# Variants of a nanobody against prophage integrase IntA

Target, from *Pseudomonas* prophage integrase IntA: MPLLEFTARHARTIGKNYTLGDFDGLSLWVTKAGGKLWLFRYYWEGRQQRMSFGAYPDVSLKHARERRDEARELLAENINPCAHRKQARQEAEAEVKWGNFRSALGSTIY

Starting nanobody, numbered sequentially along the chain: EVQLVESGGGLVQPGGSLRLSCAASGFKLRYESMSWVRQAPGKGLEWIGRITVVGRTNYNPSLKSLVTISRDNSKNTLYLQMNSLRAEDTATYYCATSLSFSQRPLLDTYWGQGTTVTVSS

Structure prediction before any mutation:
């Protein structure tokens, strides 16, 4: 049964962790403290994997579903979604670092 | 930091073709889904299409026959090819992305400044 926006918004702690399922590996993990985290479960090389898509409401149900769909597309192409996201972050960080380095060199060689 | 810069707009006659470019910096385009969006004068935003990390494209059905999205990962550049242009295609064209690792995608959506296409005789 698909998760409803009303259900996600009004989910509250029950004194222990629990999950509210959506489709195709996506769920909302409601923590004992009342936090709400998007989780995506998938299989990779025969082993169950899990990755977070971020916290509700900063990441909406719509955005979480978009991230789930993108992750499933990567899986269909035999690309590990967790590794892909890690590489995306690392490469973006490297882009900023190289940009800052080149700027510093330019200023230094005046 | 993250920047998207569109180019290639201008005046074109009806029936003409135009290729728009979107140069990305501050991230590697190969790791992200990218979208094209346009806004005609006095109108709302209209989604044109998206290209995914694996190269699959999805288009607005009303524009599908007129547009092609592609990318060159080695140049970190996204393209929009438009053919058989009509006066109604007059708009400012934007590329956009929400990075896959963003914790706040609604707040961390990146847009370019836009490039204006005018289709007029």
């Amino acid at each position: 049964m698909p998760l409803l926006e009303f259900t996600a918004r009004h989910a509250r702690t029950i004194g222990k962790n629990y999950t509210l399922g959506d489709f195709d590996g996506l769920s909302l993990w409601v923590t004992k403290a009342g936090g709400k985290l998007w989780l995506f479960r998938y299989y990779w090389e025969g082993r169950q994997q899990r990755m977070s898509f971020g916290a509700y409401p900063d990441v909406s149900l719509k955005h979480a579903r978009e991230r789930r769909d993108e992750a499933r597309e990567l899986l269909a192409e035999n690309i590990n979604p967790c590794a892909h996201r890690k590489q995306a972050r690392q490469e973006a960080e490297a882009e900023v670092k190289w940009g800052n380095f080149r700027s510093a060199l330019g200023s230094t060689i005046y | 930091e993250v920047q998207l810069v569109e180019s290639g707009g201008g005046l074109v006659q009806p029936g003409g073709s135009l290729r728009l470019s979107c140069a990305a910096s501050g991230f590697k385009l190969r790791y992200e889904s990218m979208s094209w969006v346009r806004q005609a004068p006095g109108k709302g935003l209209e989604w044109i299409g998206r290209i995914t990390v694996v190269g699959r494209t999805n288009y607005n059905p009303s524009l599908k026959s007129l547009v092609t999205i592609s990318r060159d990962n080695s140049k970190n550049t996204l393209y929009l090819q438009m053919n058989s242009l009509r006066a109604e295609d007059t708009a400012t064209y934007y590329c956009a992305t929400s990075l896959s690792f963003s914790q706040r995608p609604l707040l961390d959506t990146y847009w370019g400044q836009g490039t204006t296409v005018t289709v007029s005789s």

All structures and binding outcomes here are predictions from a modeled interface, not measurements.

## P105A

The binder's P105, in CDR3, rests against target V59 and H63. With alanine in its place, predicted affinity is higher, and the swap is carried forward.

A105 makes no lasting contact, but the binder shifts. Its S100 and F101 reach target E70, and its R50 moves a salt bridge from E70 to E73, while K28 leaves target E91 and T52 loses a hydrogen bond to E73. Removing the rigid proline may let the loop settle more comfortably.

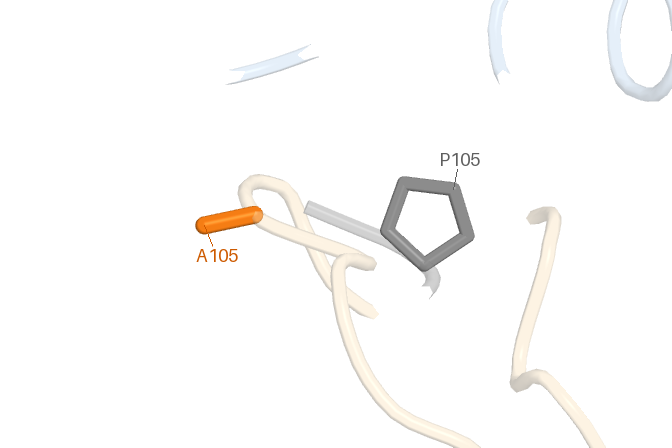
P105A with the old binder laid onto the new pose, the old side chain gray and the new orange; target residues, blue in close-ups, are too distant to appear. These views use one predicted model apiece and draw its polar contacts as dashes; some don't hold up in repeat predictions, and the text doesn't count them.

## K28R and L106N

Binder K28, in CDR1, forms a salt bridge with target E95, and the backbone of L106, in CDR3, hydrogen-bonds to target R67. Swapping both is computed to be favorable, so both edits stay.

R28 keeps the bridge and also lies against target E91, plausibly through arginine's longer reach. N106 only grazes target D58, while the backbone of binder F101 gains a hydrogen bond to target R89. Neither swap can be credited alone.

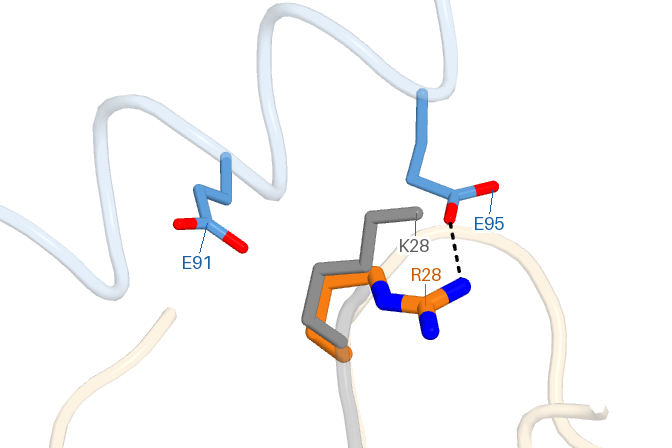
K28R beside target E91 and E95.

## L107G

In CDR3, the binder's L107 leans on target D58. Replacing it with glycine makes predicted affinity much lower, and leucine is retained.

The G107 backbone hydrogen-bonds to target H63, but the binder shifts, breaking the links from its R50 to target E73 and from its F101 to target R89. In this loop sequence, the new bond apparently cannot repay those losses.

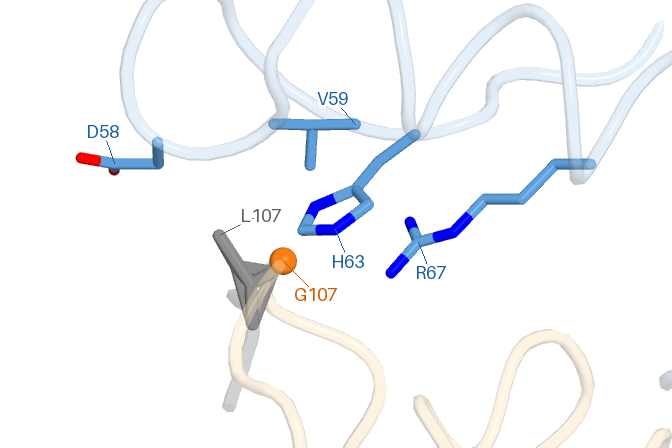
L107G with target D58, V59, H63 and R67.

## F27W, R50S and Q103L

Binder F27, in CDR1, brushes target A92 and E95; R50, in CDR2, pairs with target E73; and Q103, in CDR3, just reaches target R89. Together the swaps are predicted to be very harmful and are dropped.

The variant cannot be placed reliably on the target. Serine cannot preserve the salt bridge, though the bulky tryptophan or nonpolar leucine could also be responsible.

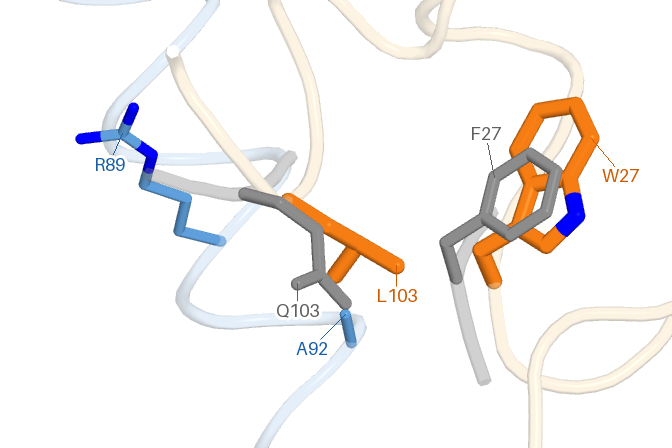
Q103L and F27W with target R89 and A92.

## Y31S, V53Y and V54M

The binder's Y31, in CDR1, lies along target H84, Q87, A88 and E91, hydrogen-bonding to E91 and, through backbone, to H84. In CDR2, V53 and V54 meet target L74, and V54 also meets E77. Predicted affinity falls far below that of the best design so far, which stands.

No dependable binding arrangement emerges. Serine removes a broad aromatic surface, and the larger CDR2 residues may crowd the target helix.

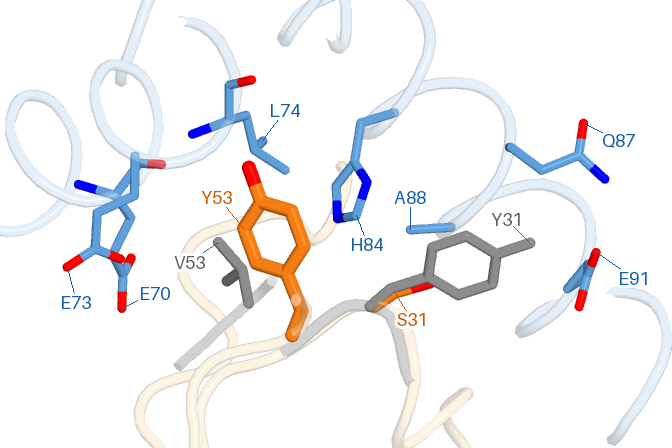
V53Y and Y31S laid onto the earlier design's pose, with target residues including L74, H84, A88 and E91.

## A105P and N106G

Binder A105 has no regular partner, and N106 skims target D58. This pair of swaps is predicted to be harmless but brings no gain, so it is not adopted.

P105 now sits against the target's F53 and G54, and G106 lightly touches target D58, V59 and R67. Binder R50 loses its bridge to target E73. A flexible glycine next door may offset the proline's stiffness.

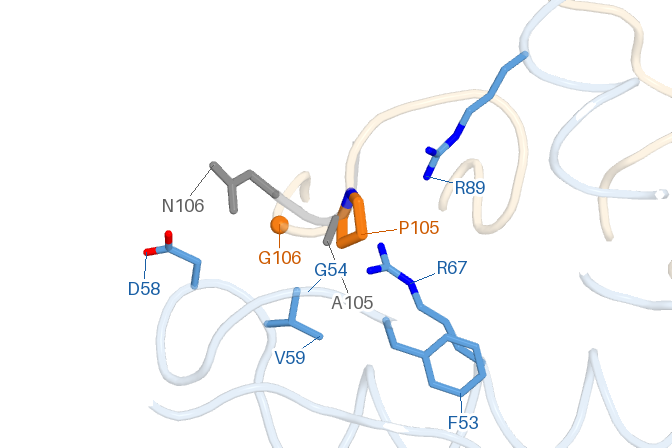
N106G and A105P with target F53, G54, D58, V59, R67 and R89.

## R28P and Q103D

Binder R28 contacts target E91 and bridges to E95, while Q103 lies at the edge of target R89. The variant is computed to be strongly unfavorable and is set aside.

P28 touches target E91 and A92 but forms no salt bridge. D103 still only grazes R89, despite its opposite charge. Lost charge pairing or a constrained CDR1 backbone could explain the drop, although the aspartate may contribute.

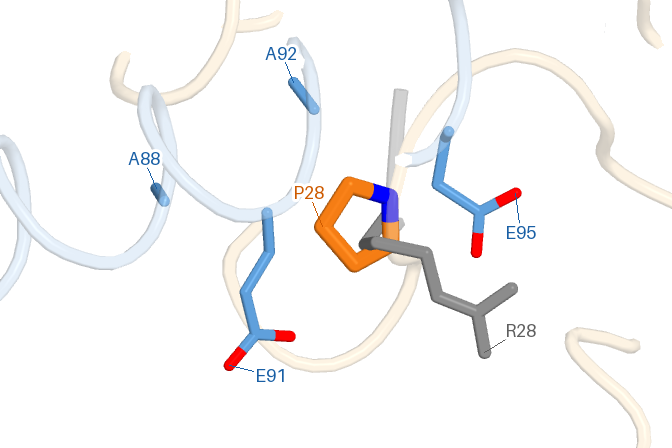
R28P with target A88, E91, A92 and E95.

## T52S, N106G and L107G

The binder's T52, in CDR2, rests on target E73. N106 brushes target D58, and L107 contacts it more fully. With all three swaps, predicted affinity is higher, and this becomes the best design so far.

S52 retains only slight contact with E73. Backbone hydrogen bonds join G106 to target R67, and G107 to target H63 and the backbone of D58. Binder Q103 gains a backbone bond to target R89, while S100 and V54 settle against target R67 and E73, respectively. Since L107G alone is predicted to be very harmful, context matters: adjacent glycines may let the main chain approach in a way that one cannot, though T52S may also play a part.

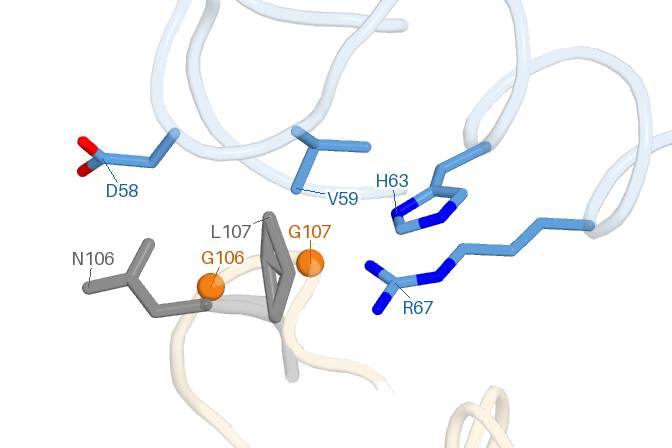
L107G and N106G with target D58, V59, H63 and R67.

## S102G and T109V

In the binder's CDR3, S102 lightly touches target A88, R89 and A92, and T109 skims target H63. These swaps are predicted to be very harmful, and neither is kept.

G102 grazes only R89, and V109 has no stable contact. The binder shifts, and its Q103 loses the bond to target R89. The original hydroxyl-bearing side chains may help shape the loop despite touching the target so little.

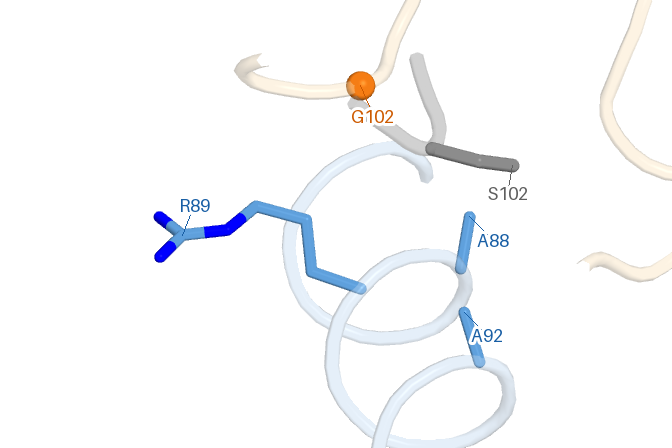
S102G with target A88, R89 and A92.

## F27E and V53K

Binder F27 sits at the fringe of target A92 and E95, and V53 lies against target L74. Charging both positions makes predicted affinity much lower, so the variant is discarded.

It has no reliable modeled placement. Lysine may fit poorly beside the nonpolar L74 even with glutamates nearby, and losing the phenylalanine could unsettle CDR1.

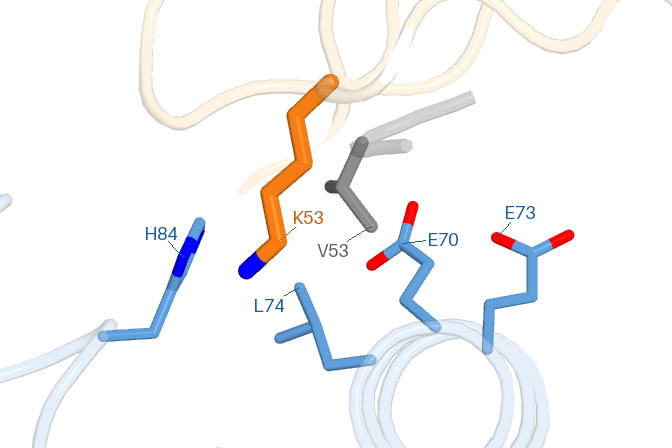
V53K laid onto the earlier design's pose, with target E70, E73, L74 and H84.

## R28S, S52T and N58I

Binder R28 engages target E91 and E95, S52 brushes target E73, and N58, in CDR2, has no consistent partner. Predicted affinity is about the same after these swaps, and the best design so far is unchanged.

S28 gives up the E95 salt bridge but hydrogen-bonds to E91. T52 regains contact with E73 as binder V54 loses it, and I58 stays unengaged. The bridge therefore seems dispensable in this combination.

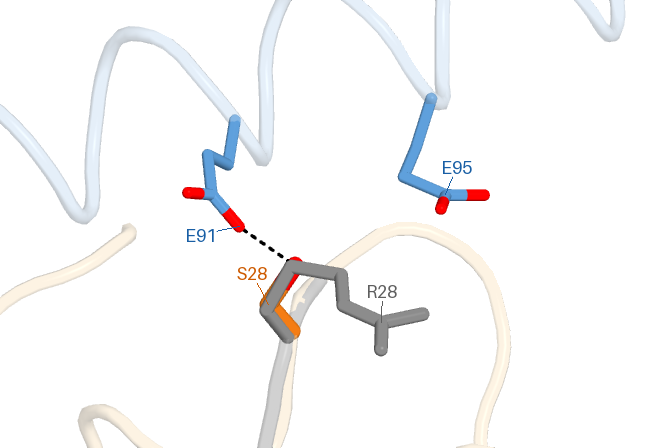
R28S with target E91 and E95.

## F27N and Y31N

The binder's F27 makes glancing contact with target A92 and E95, whereas Y31 spans the target helix from H84 to E91. Asparagine at both is computed to be strongly unfavorable, and the aromatic residues remain.

No trustworthy complex is predicted. Asparagine can hydrogen-bond but probably cannot replace a ring's broad surface; the cost at each position is unresolved.

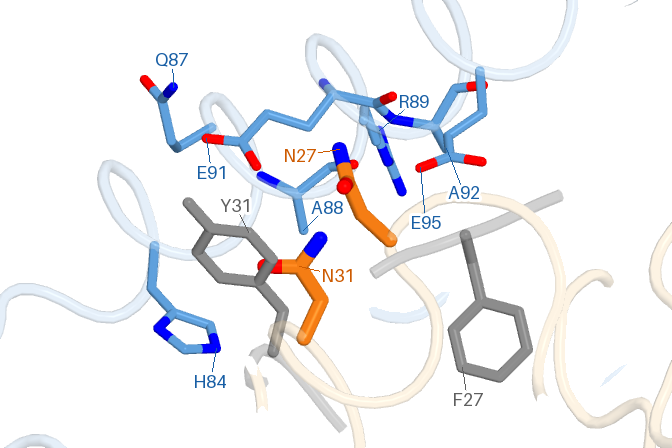
Y31N and F27N laid onto the earlier design's pose, with target residues including H84, A88, E91 and E95.

## R28P and Q103E

Binder R28 lies against target E91 and bridges to E95, and Q103 now has a backbone hydrogen bond with target R89. Predicted affinity is lower for this variant, which is not kept.

P28 contacts only target A92, and E103 merely brushes R89. Binder R30 gains a salt bridge to target E91, but G106 loses its bond to target R67. Both variants with P28 also carry an acid at 103, so the two effects cannot be separated.

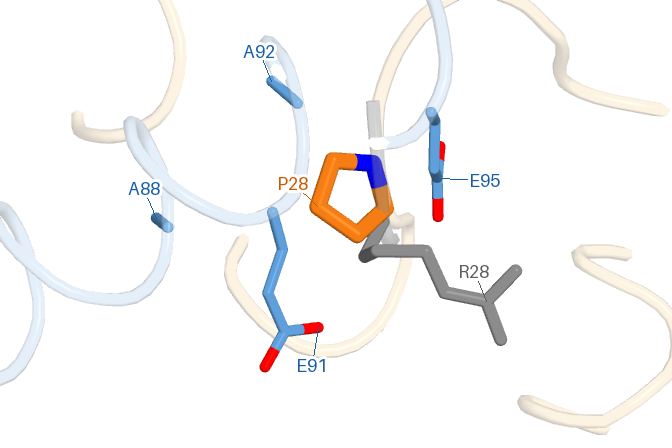
R28P near target A88, E91, A92 and E95.

## S102W

The small binder residue S102 sits just within reach of target A88, R89 and A92. Tryptophan here is predicted to be very harmful, and serine stays.

W102 rests on A92 and makes a backbone hydrogen bond to R89, yet binder V54 parts from target E73, and S100 from target R67. Accommodating the large ring seems to disturb the fit elsewhere, outweighing the local gain.

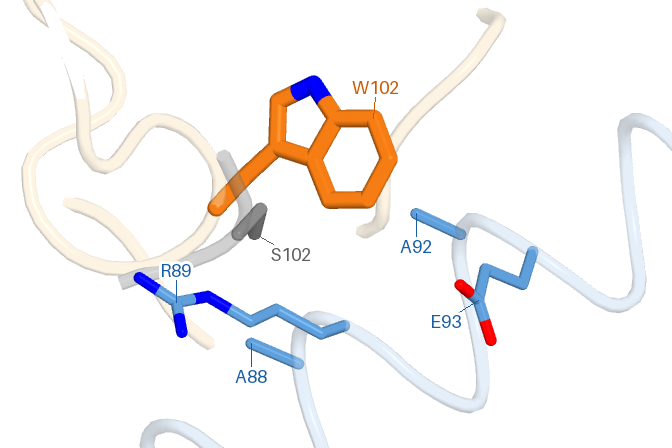
S102W with target A88, R89, A92 and E93.

## V53Y

Binder V53 nestles against target L74. With tyrosine as the only swap, predicted affinity is much lower, so valine is retained.

The variant finds no convincing position on the target. This site probably has room for a compact side chain but not an aromatic ring, which may also explain the earlier variant containing V53Y.

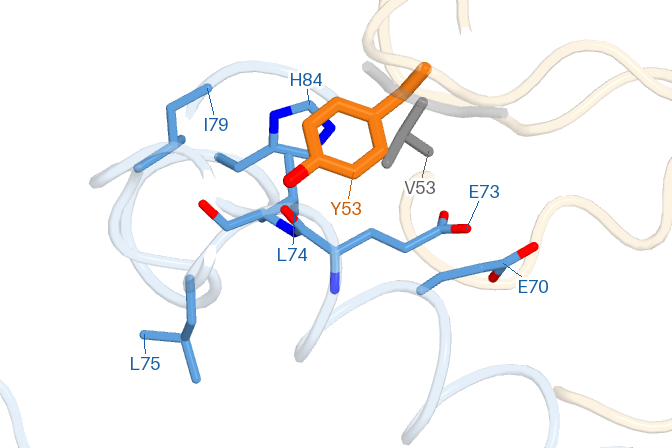
V53Y laid onto the earlier design's pose, with target E70, E73, L74, L75, I79 and H84.

## Y31F, E32Y and S100P

Binder Y31 lies along the target helix and hydrogen-bonds to H84 and E91, while its neighbor E32 has no lasting contact. S100, in CDR3, touches target R67 and hydrogen-bonds to E70. The combination is computed to be strongly unfavorable and is dropped.

Its placement is too uncertain to assign contacts. Losing the hydroxyls at 31 and 100, stiffening CDR3 or adding bulk at 32 could each contribute.

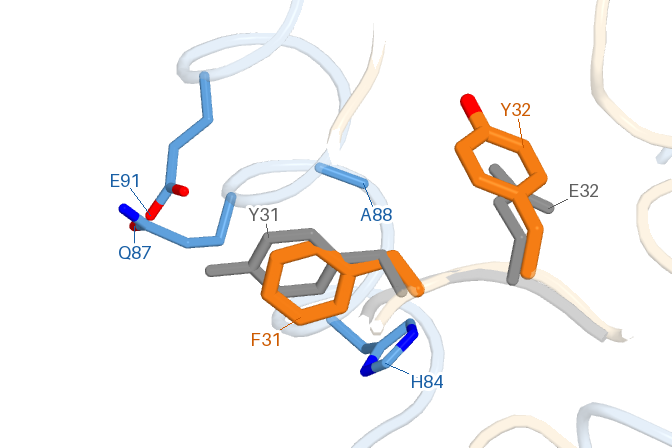
Y31F and E32Y with target H84, Q87, A88 and E91.

## V53T and G107A

Binder V53 contacts target L74, and the G107 backbone bonds to target D58 and H63. These swaps give much lower predicted affinity and are not adopted.

No reliable binding geometry results. Threonine brings a polar group to a nonpolar contact, while alanine may restrict a backbone shape open to glycine. Either could matter.

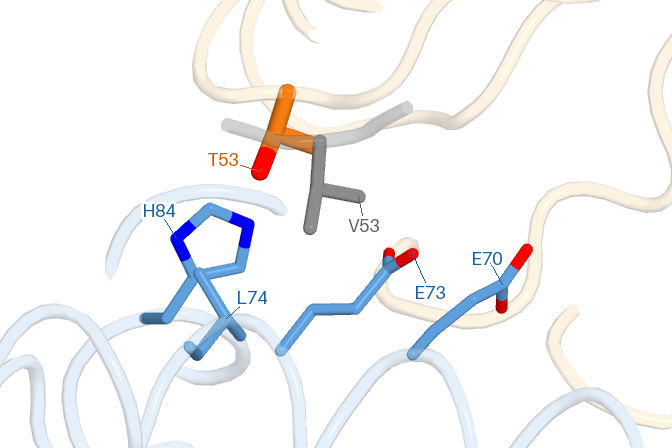
V53T laid onto the earlier design's pose, with target E70, E73, L74 and H84.

## The final design and what the target wants

The best design overall carries K28R, T52S, P105A, L106G and L107G, and its predicted affinity is much higher than that of the start.

Final sequence: EVQLVESGGGLVQPGGSLRLSCAASGFRLRYESMSWVRQAPGKGLEWIGRISVVGRTNYNPSLKSLVTISRDNSKNTLYLQMNSLRAEDTATYYCATSLSFSQRAGGDTYWGQGTTVTVSS

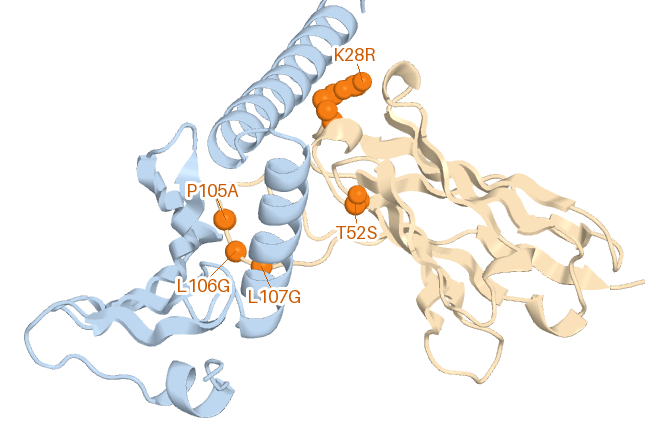
The whole final complex, with the target pale blue, the binder pale orange and side chains that differ from the start as orange spheres.

The confidently modeled interface uses all three binder loops against a mostly helical site. In CDR1, the predictions favor keeping Y31 along target H84, Q87, A88 and E91, with F27 nearby, although neither is tested alone. Arginine at binder position 28 suits target E91 and E95, and serine is tolerated in one combination.

In CDR2, they favor compact nonpolar side chains against target L74, most clearly valine at 53, with V54 beside it. Binder R50 supplies a positive partner for target E73.

In CDR3, they favor alanine at 105 and glycines together at 106 and 107, whose backbone bonds to target D58, H63 and R67. Binder S100 hydrogen-bonds to target E70, and F101 sets its ring among target E70, L74, H84 and R85. Binder F101 and Q103 both make backbone bonds with target R89, and the position between them is best left as serine.

The predictions argue most directly against large aromatic residues at binder positions 53 and 102, and against glycine at 107 without its companion swaps. Less directly, they disfavor charge or polarity at 53, removal of the CDR1 rings, and proline at 28 combined with an acid at 103.